# Fitting a nanobody to a greasy loop bordered by charge

A site that mixes hydrophobic and charged groups poses a chemical problem. Nonpolar side chains gain from being covered, but charges and backbone polar groups give up water when buried and need new partners in return. Our target, a bacterial DUF3375 domain-containing protein, presents such a site: a loop and neighboring helices bearing valine, methionine and proline, bordered by acidic residues and arginines.

Target sequence: MNFDFATLDLLRQSHPAWRLLRSDHAPLVASFLQRVFIMPNVRVMAQADLAESLEDELFAMRESLGSDVFPKSALEYLNDWASTEKGWLRKFYVQGSDEPYFDLSPPTEKAITWLATLTQRSFVGTESRLLTLFELLKQMSEGSESGPQTRVAELHKRRDEIDREIEQILSGDIPLLDNTALKDRFQQITQLARELLSDFREVEHNF

Starting nanobody (VHH) sequence: EVQLVESGGGLVQAGGSLRLSCVASGIISDKHAMAWYRQPPGNERDWVATIYRDLTNYADSVKGRFTVSRDNAKNTLYLQMNSLEPEDTATYYCWDRKYNIWGQGTLVTVSS

Numbering runs sequentially along each chain, without an antibody scheme. All structures and effects of substitutions here are inferred from a structure prediction model, and none is measured.

At the start, the binder's framework residues Tyr37, Trp47 and Trp102, together with Trp95 of CDR3, cover the target's Met39 to Asn41. The binder's Lys31, Arg53 and Lys98 pair with target carboxylates. This design is the current lead, and each mutant is built from and compared with the lead of the moment.

## R53F + R97Q

This mutant is predicted to bind far worse. In the lead, the binder's Arg53 (CDR2) forms salt bridges with target Asp49 and Glu99. Its Arg97 (CDR3) lies against target Val36 and Met45 and hydrogen bonds to the Val36 backbone. Phenylalanine cannot pair with an acid, and glutamine has less reach than arginine. The model finds no reliable placement for the mutant, and either substitution could be responsible.

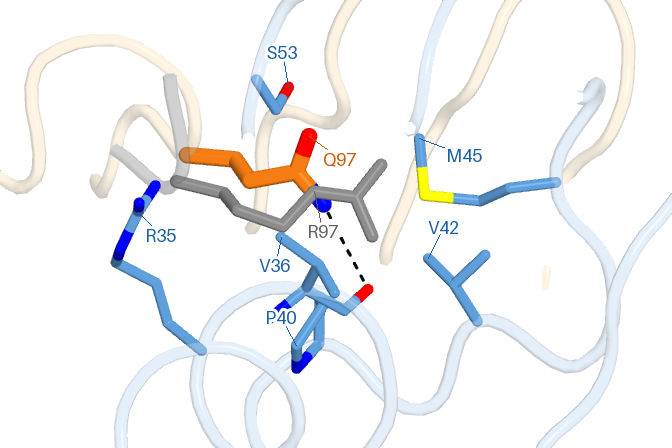
R97Q near target Arg35, Val36 and Met45, with the old side chain in gray, the new one in orange and target residues in blue. Only one of the repeated predictions is pictured each time, with dashes for its possible hydrogen bonds; only those that persist from model to model count as bonds in the text.

## R53G + N100F

The calculation strongly disfavors this pair. Glycine removes the binder's Arg53 side chain and its salt bridges, while phenylalanine puts a bulky ring where Asn100 of CDR3 rests on target Arg35. The mutant's pose is too uncertain to read. Leaving the acids unpaired is a plausible cost, although the ring may also contribute.

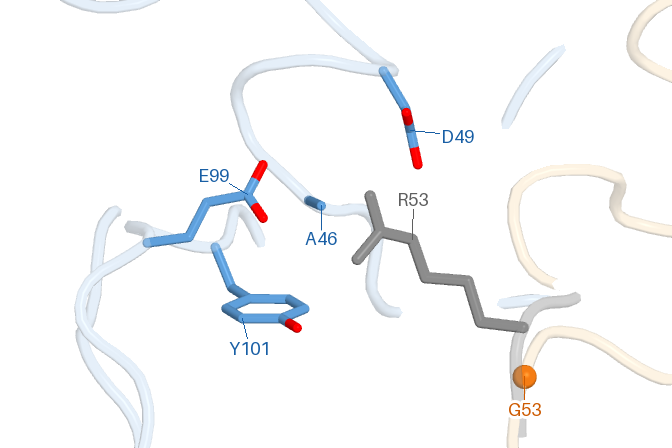
R53G beside target Asp49, Glu99 and Tyr101.

## Y52L + R97F

By the model, this mutant is much less likely to bind. The binder's Tyr52 (CDR2) has a double role, covering target Val42 and Met45 while hydrogen bonding to Asp49 and the Ala46 backbone. Leucine offers only nonpolar surface, and phenylalanine at binder position 97 likewise lacks a side-chain hydrogen bond donor. No trustworthy complex emerges, so the starting design remains the lead.

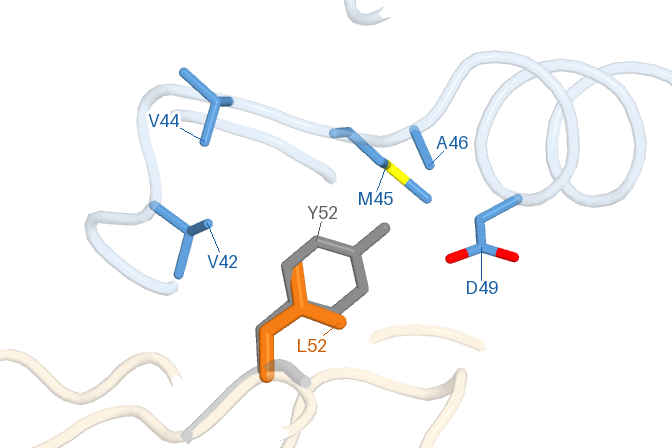
Y52L laid onto the earlier design's pose, with target Val42, Met45, Ala46 and Asp49.

## A33I + N57Y

Together these substitutions are predicted to strengthen binding. The binder's Ala33 (CDR1) makes no steady contact, whereas isoleucine reaches target Pro40, Val42 and Met45, a natural setting for a branched hydrocarbon. In CDR2, Asn57 hydrogen bonds to the backbone of target Asn41. Tyrosine instead lies along Val42 and Arg43 and bonds to the Arg43 backbone.

The binder shifts, so that its Thr50 and Tyr52 leave target Val42 and its Arg97 loses the backbone hydrogen bond. Better coverage of the loop probably outweighs these losses, though we cannot divide the credit. Both substitutions pass into the new lead.

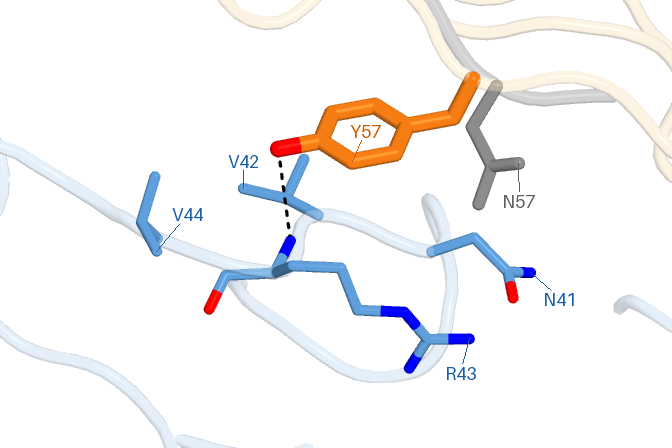
N57Y alongside target Asn41, Val42 and Arg43.

## I33T + Y52E

This mutant scores far below the current lead. Threonine is smaller and more polar than the binder's Ile33, which faces the target's nonpolar cluster. Glutamate replaces Tyr52, a hydrogen bond partner of target Asp49, with a like charge. Lost packing and repulsion are both reasonable inferences, but the model offers no dependable geometry to check them against.

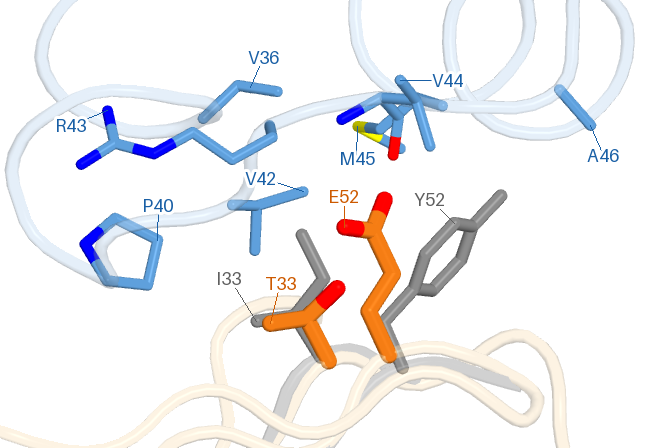
I33T + Y52E laid onto the earlier design's pose, near target Pro40, Val42, Met45 and Ala46.

## I33M + R53I

A large weakening of binding is predicted here. Methionine keeps binder position 33 hydrophobic but is longer and more flexible. Isoleucine at position 53 cannot reproduce the arginine's salt bridges to target Asp49 and Glu99, or the hydrogen bond it makes to Tyr101 in this lead. With the docking unresolved, this is no verdict on methionine alone.

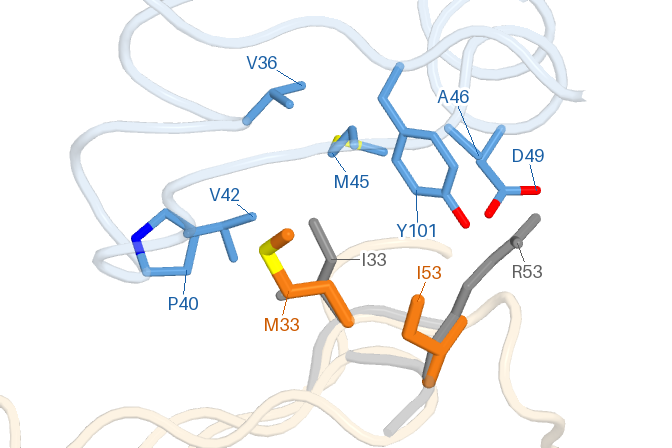
I33M + R53I laid onto the earlier design's pose, among target Pro40, Met45, Asp49 and Tyr101.

## K31H

Predicted binding is essentially unchanged. The binder's Lys31 (CDR1) touches target Asp49 and Glu52 and forms a salt bridge with the latter. Histidine gives up Glu52 but rests against Asp49 and hydrogen bonds to it. One polar interaction apparently substitutes for another, and the lead keeps lysine.

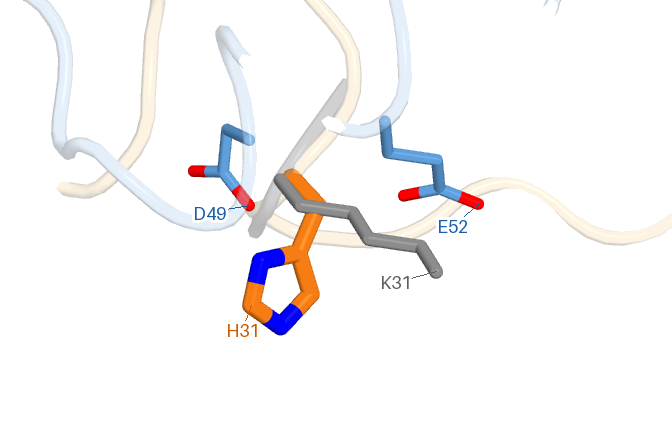
K31H next to target Asp49 and Glu52.

## Y52T + Y57M

The mutant is heavily disfavored by the calculation. Threonine retains a hydroxyl at binder position 52, but is probably too short to reach target Ala46 and Asp49 as tyrosine does. Methionine at position 57 removes the ring lying along target Val42 and Arg43. The model cannot settle on a binding mode, and the two effects remain entangled.

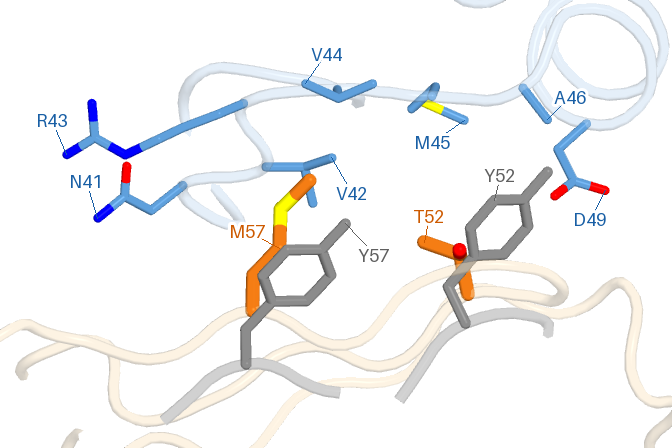
Y52T + Y57M with target Val42, Arg43, Met45, Ala46 and Asp49.

## M34H + R97Y

This pair is more likely to bind, by the model. In the current lead, the binder's Arg97 only grazes the target. Tyrosine there packs against target Val36, Met45 and Ser53, and a backbone hydrogen bond links it to Arg35. The pose adjusts, bringing the binder's Ile33 onto target Val36 and its Trp95 and Asn100 onto Arg35.

An uncharged side chain plausibly suits this largely nonpolar patch. Binder position 34 (CDR1) has no steady target contact as either methionine or histidine, but an indirect effect cannot be excluded. Both substitutions are carried forward.

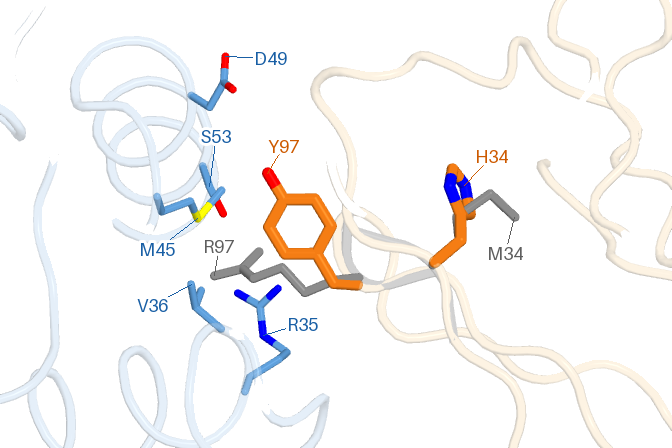
M34H + R97Y, with the old binder laid onto the new pose, near target Arg35, Val36, Met45 and Ser53.

## I33W

Tryptophan scores far below isoleucine. It still touches target Pro40, Val42 and Met45, but loses Val36, and the binder moves. The binder's Lys31 no longer packs against target Asp49, its Tyr37 loses packing on Met39, and its Trp47 loses a hydrogen bond to the Pro40 backbone. This single substitution suggests a size limit: the large ring seems to lever neighboring contacts apart.

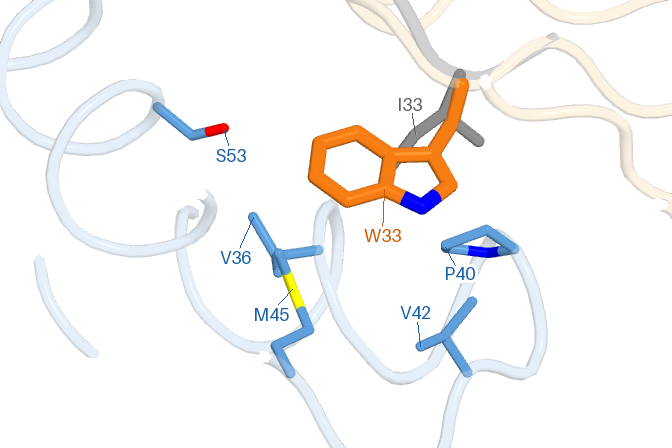
I33W, with the old binder laid onto the new pose, facing target Val36, Pro40, Val42 and Met45.

## L55N + Y57F

The model predicts worse binding for this mutant. Binder position 55 (CDR2) only brushes target Val44, whether it holds leucine or asparagine, and Phe57 covers target Val42 and Arg43 as tyrosine does. These local contacts do not explain the decline. The pose does shift, however, taking the binder's Trp95 and Asn100 off target Arg35.

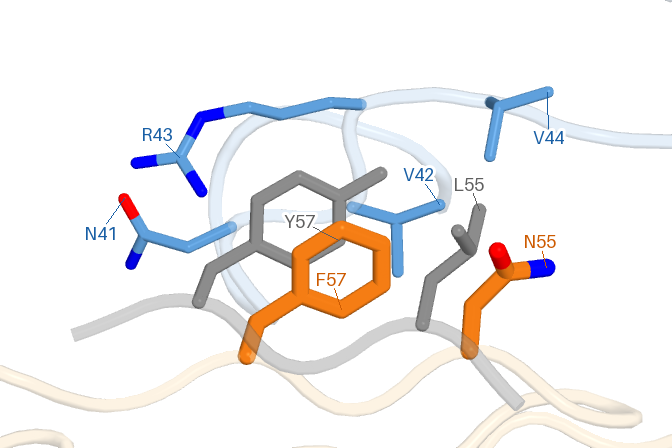
L55N + Y57F beside target Val42, Arg43 and Val44.

## N100Q

This substitution scores about level with the current lead. Glutamine extends the binder's amide by a methylene and still rests on target Arg35, although a shift in pose separates the binder's Trp95 from that arginine. Either amide seems acceptable, and Asn100 stays.

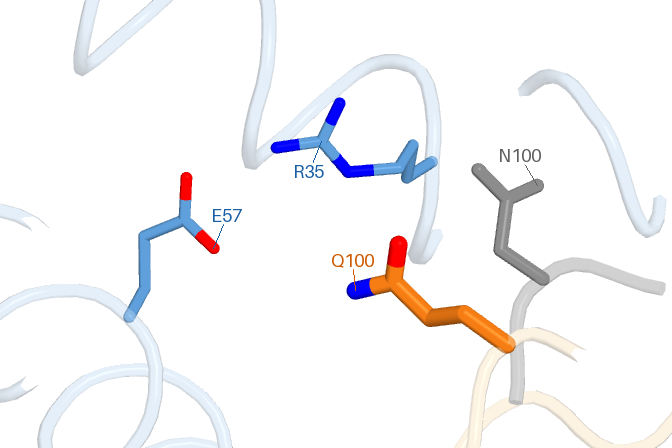
N100Q with target Arg35 and Glu57.

## Y52L + L55F

These substitutions are predicted to weaken binding greatly. The binder's Leu52 still touches target Met45, but the tyrosine's packing on Asp49 and its hydrogen bonds to Asp49 and the Ala46 backbone are gone. Phe55, in place of a leucine that hardly meets the target, gains contact with Val44 and Tyr101.

As the binder moves, its Arg53 loses the salt bridge to target Glu99, its Lys31 leaves Asp49, and its Asn100 leaves Arg35. Added nonpolar contact seems unable to repay the disrupted polar network, though either substitution could drive the movement.

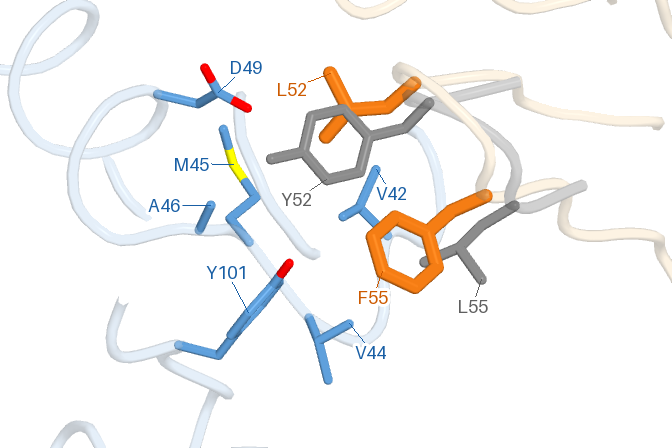
Y52L + L55F among target Val44, Met45, Ala46, Asp49 and Tyr101.

## Y97M

Methionine is favored by the calculation. It keeps the binder's contacts with target Val36 and Met45 and packs against Arg35, while giving up Ser53 and the backbone hydrogen bond. The pose shifts, and the binder's Lys98 loses its salt bridge to target Glu52. A flexible nonpolar chain may fit this surface better than a rigid ring, though the contacts alone do not establish why. This mutant becomes the lead.

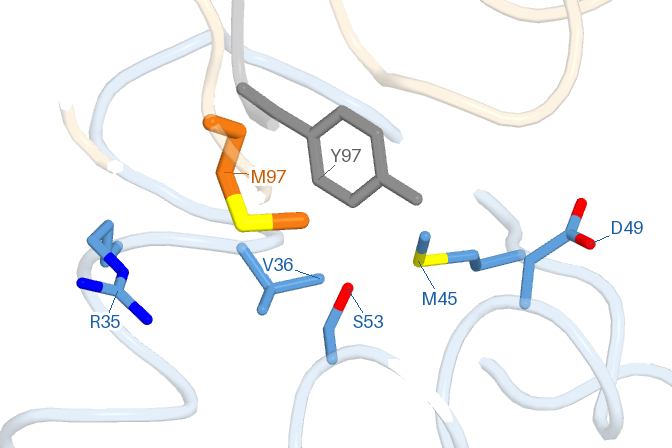
Y97M near target Arg35, Val36, Met45 and Ser53.

## Y57S

The model sees little difference in binding. The binder's Tyr57 lies along target Val42 and Arg43 and bonds to the Arg43 backbone, whereas serine merely skims Pro40 and Asn41. The contacts do not explain why that loss costs so little. Tyrosine is retained, but it appears dispensable in this background.

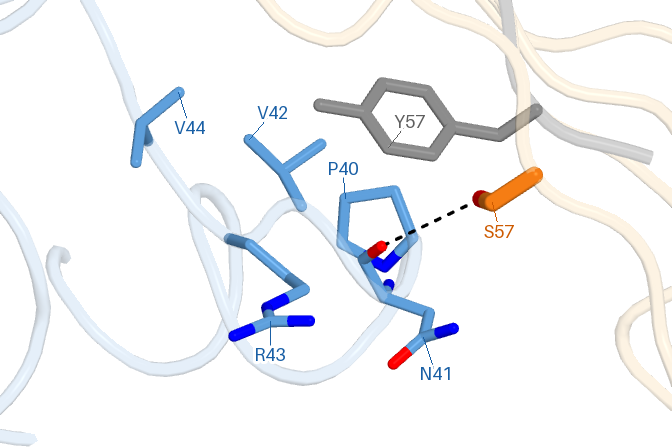
Y57S beside the target loop from Pro40 to Val44.

## The resulting design

The best design overall carries A33I + M34H + N57Y + R97M. It is predicted to bind far better than the starting nanobody, and its interface is modelled with confidence.

Final sequence: EVQLVESGGGLVQAGGSLRLSCVASGIISDKHIHAWYRQPPGNERDWVATIYRDLTYYADSVKGRFTVSRDNAKNTLYLQMNSLEPEDTATYYCWDMKYNIWGQGTLVTVSS

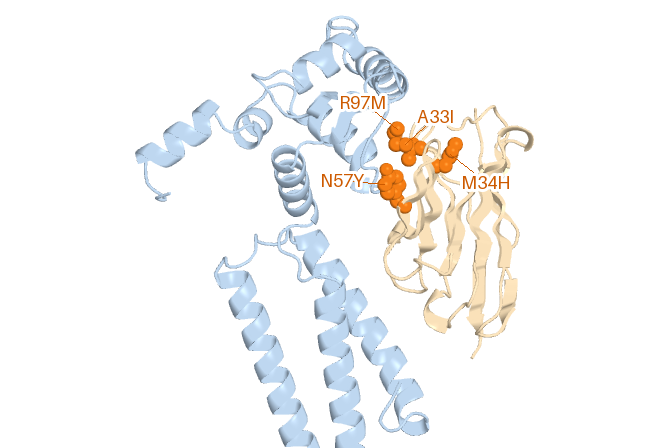
The whole final complex, with the target in pale blue, the binder in pale orange and side chains that differ from the start as orange spheres.

## What this target asks of a binder

The predictions favor medium-sized hydrophobic side chains over the target's Val36, Pro40, Val42 and Met45. Isoleucine suits binder position 33, where tryptophan appears too large, and methionine is preferred to tyrosine at 97. Around them, the binder's Tyr37, Trp47, Thr50, Trp95 and Trp102 cover target Met39 to Asn41, with hydrogen bonds to the loop backbone. Those residues are untested by substitution.

At the acidic border, the predictions favor keeping the binder's Tyr52, which combines packing with hydrogen bonding, and Arg53, which pairs with target Asp49 and Glu99. Every mutant replacing either scores far lower, though each also carries another substitution. The binder's Lys98, also unvaried, pairs with target Asp56.

There is more freedom at binder positions 31 (lysine or histidine), 57 (tyrosine or serine) and 100 (asparagine or glutamine). The calculations argue chiefly against crowding the nonpolar cluster and against stripping the target's carboxylates of their CDR2 partners.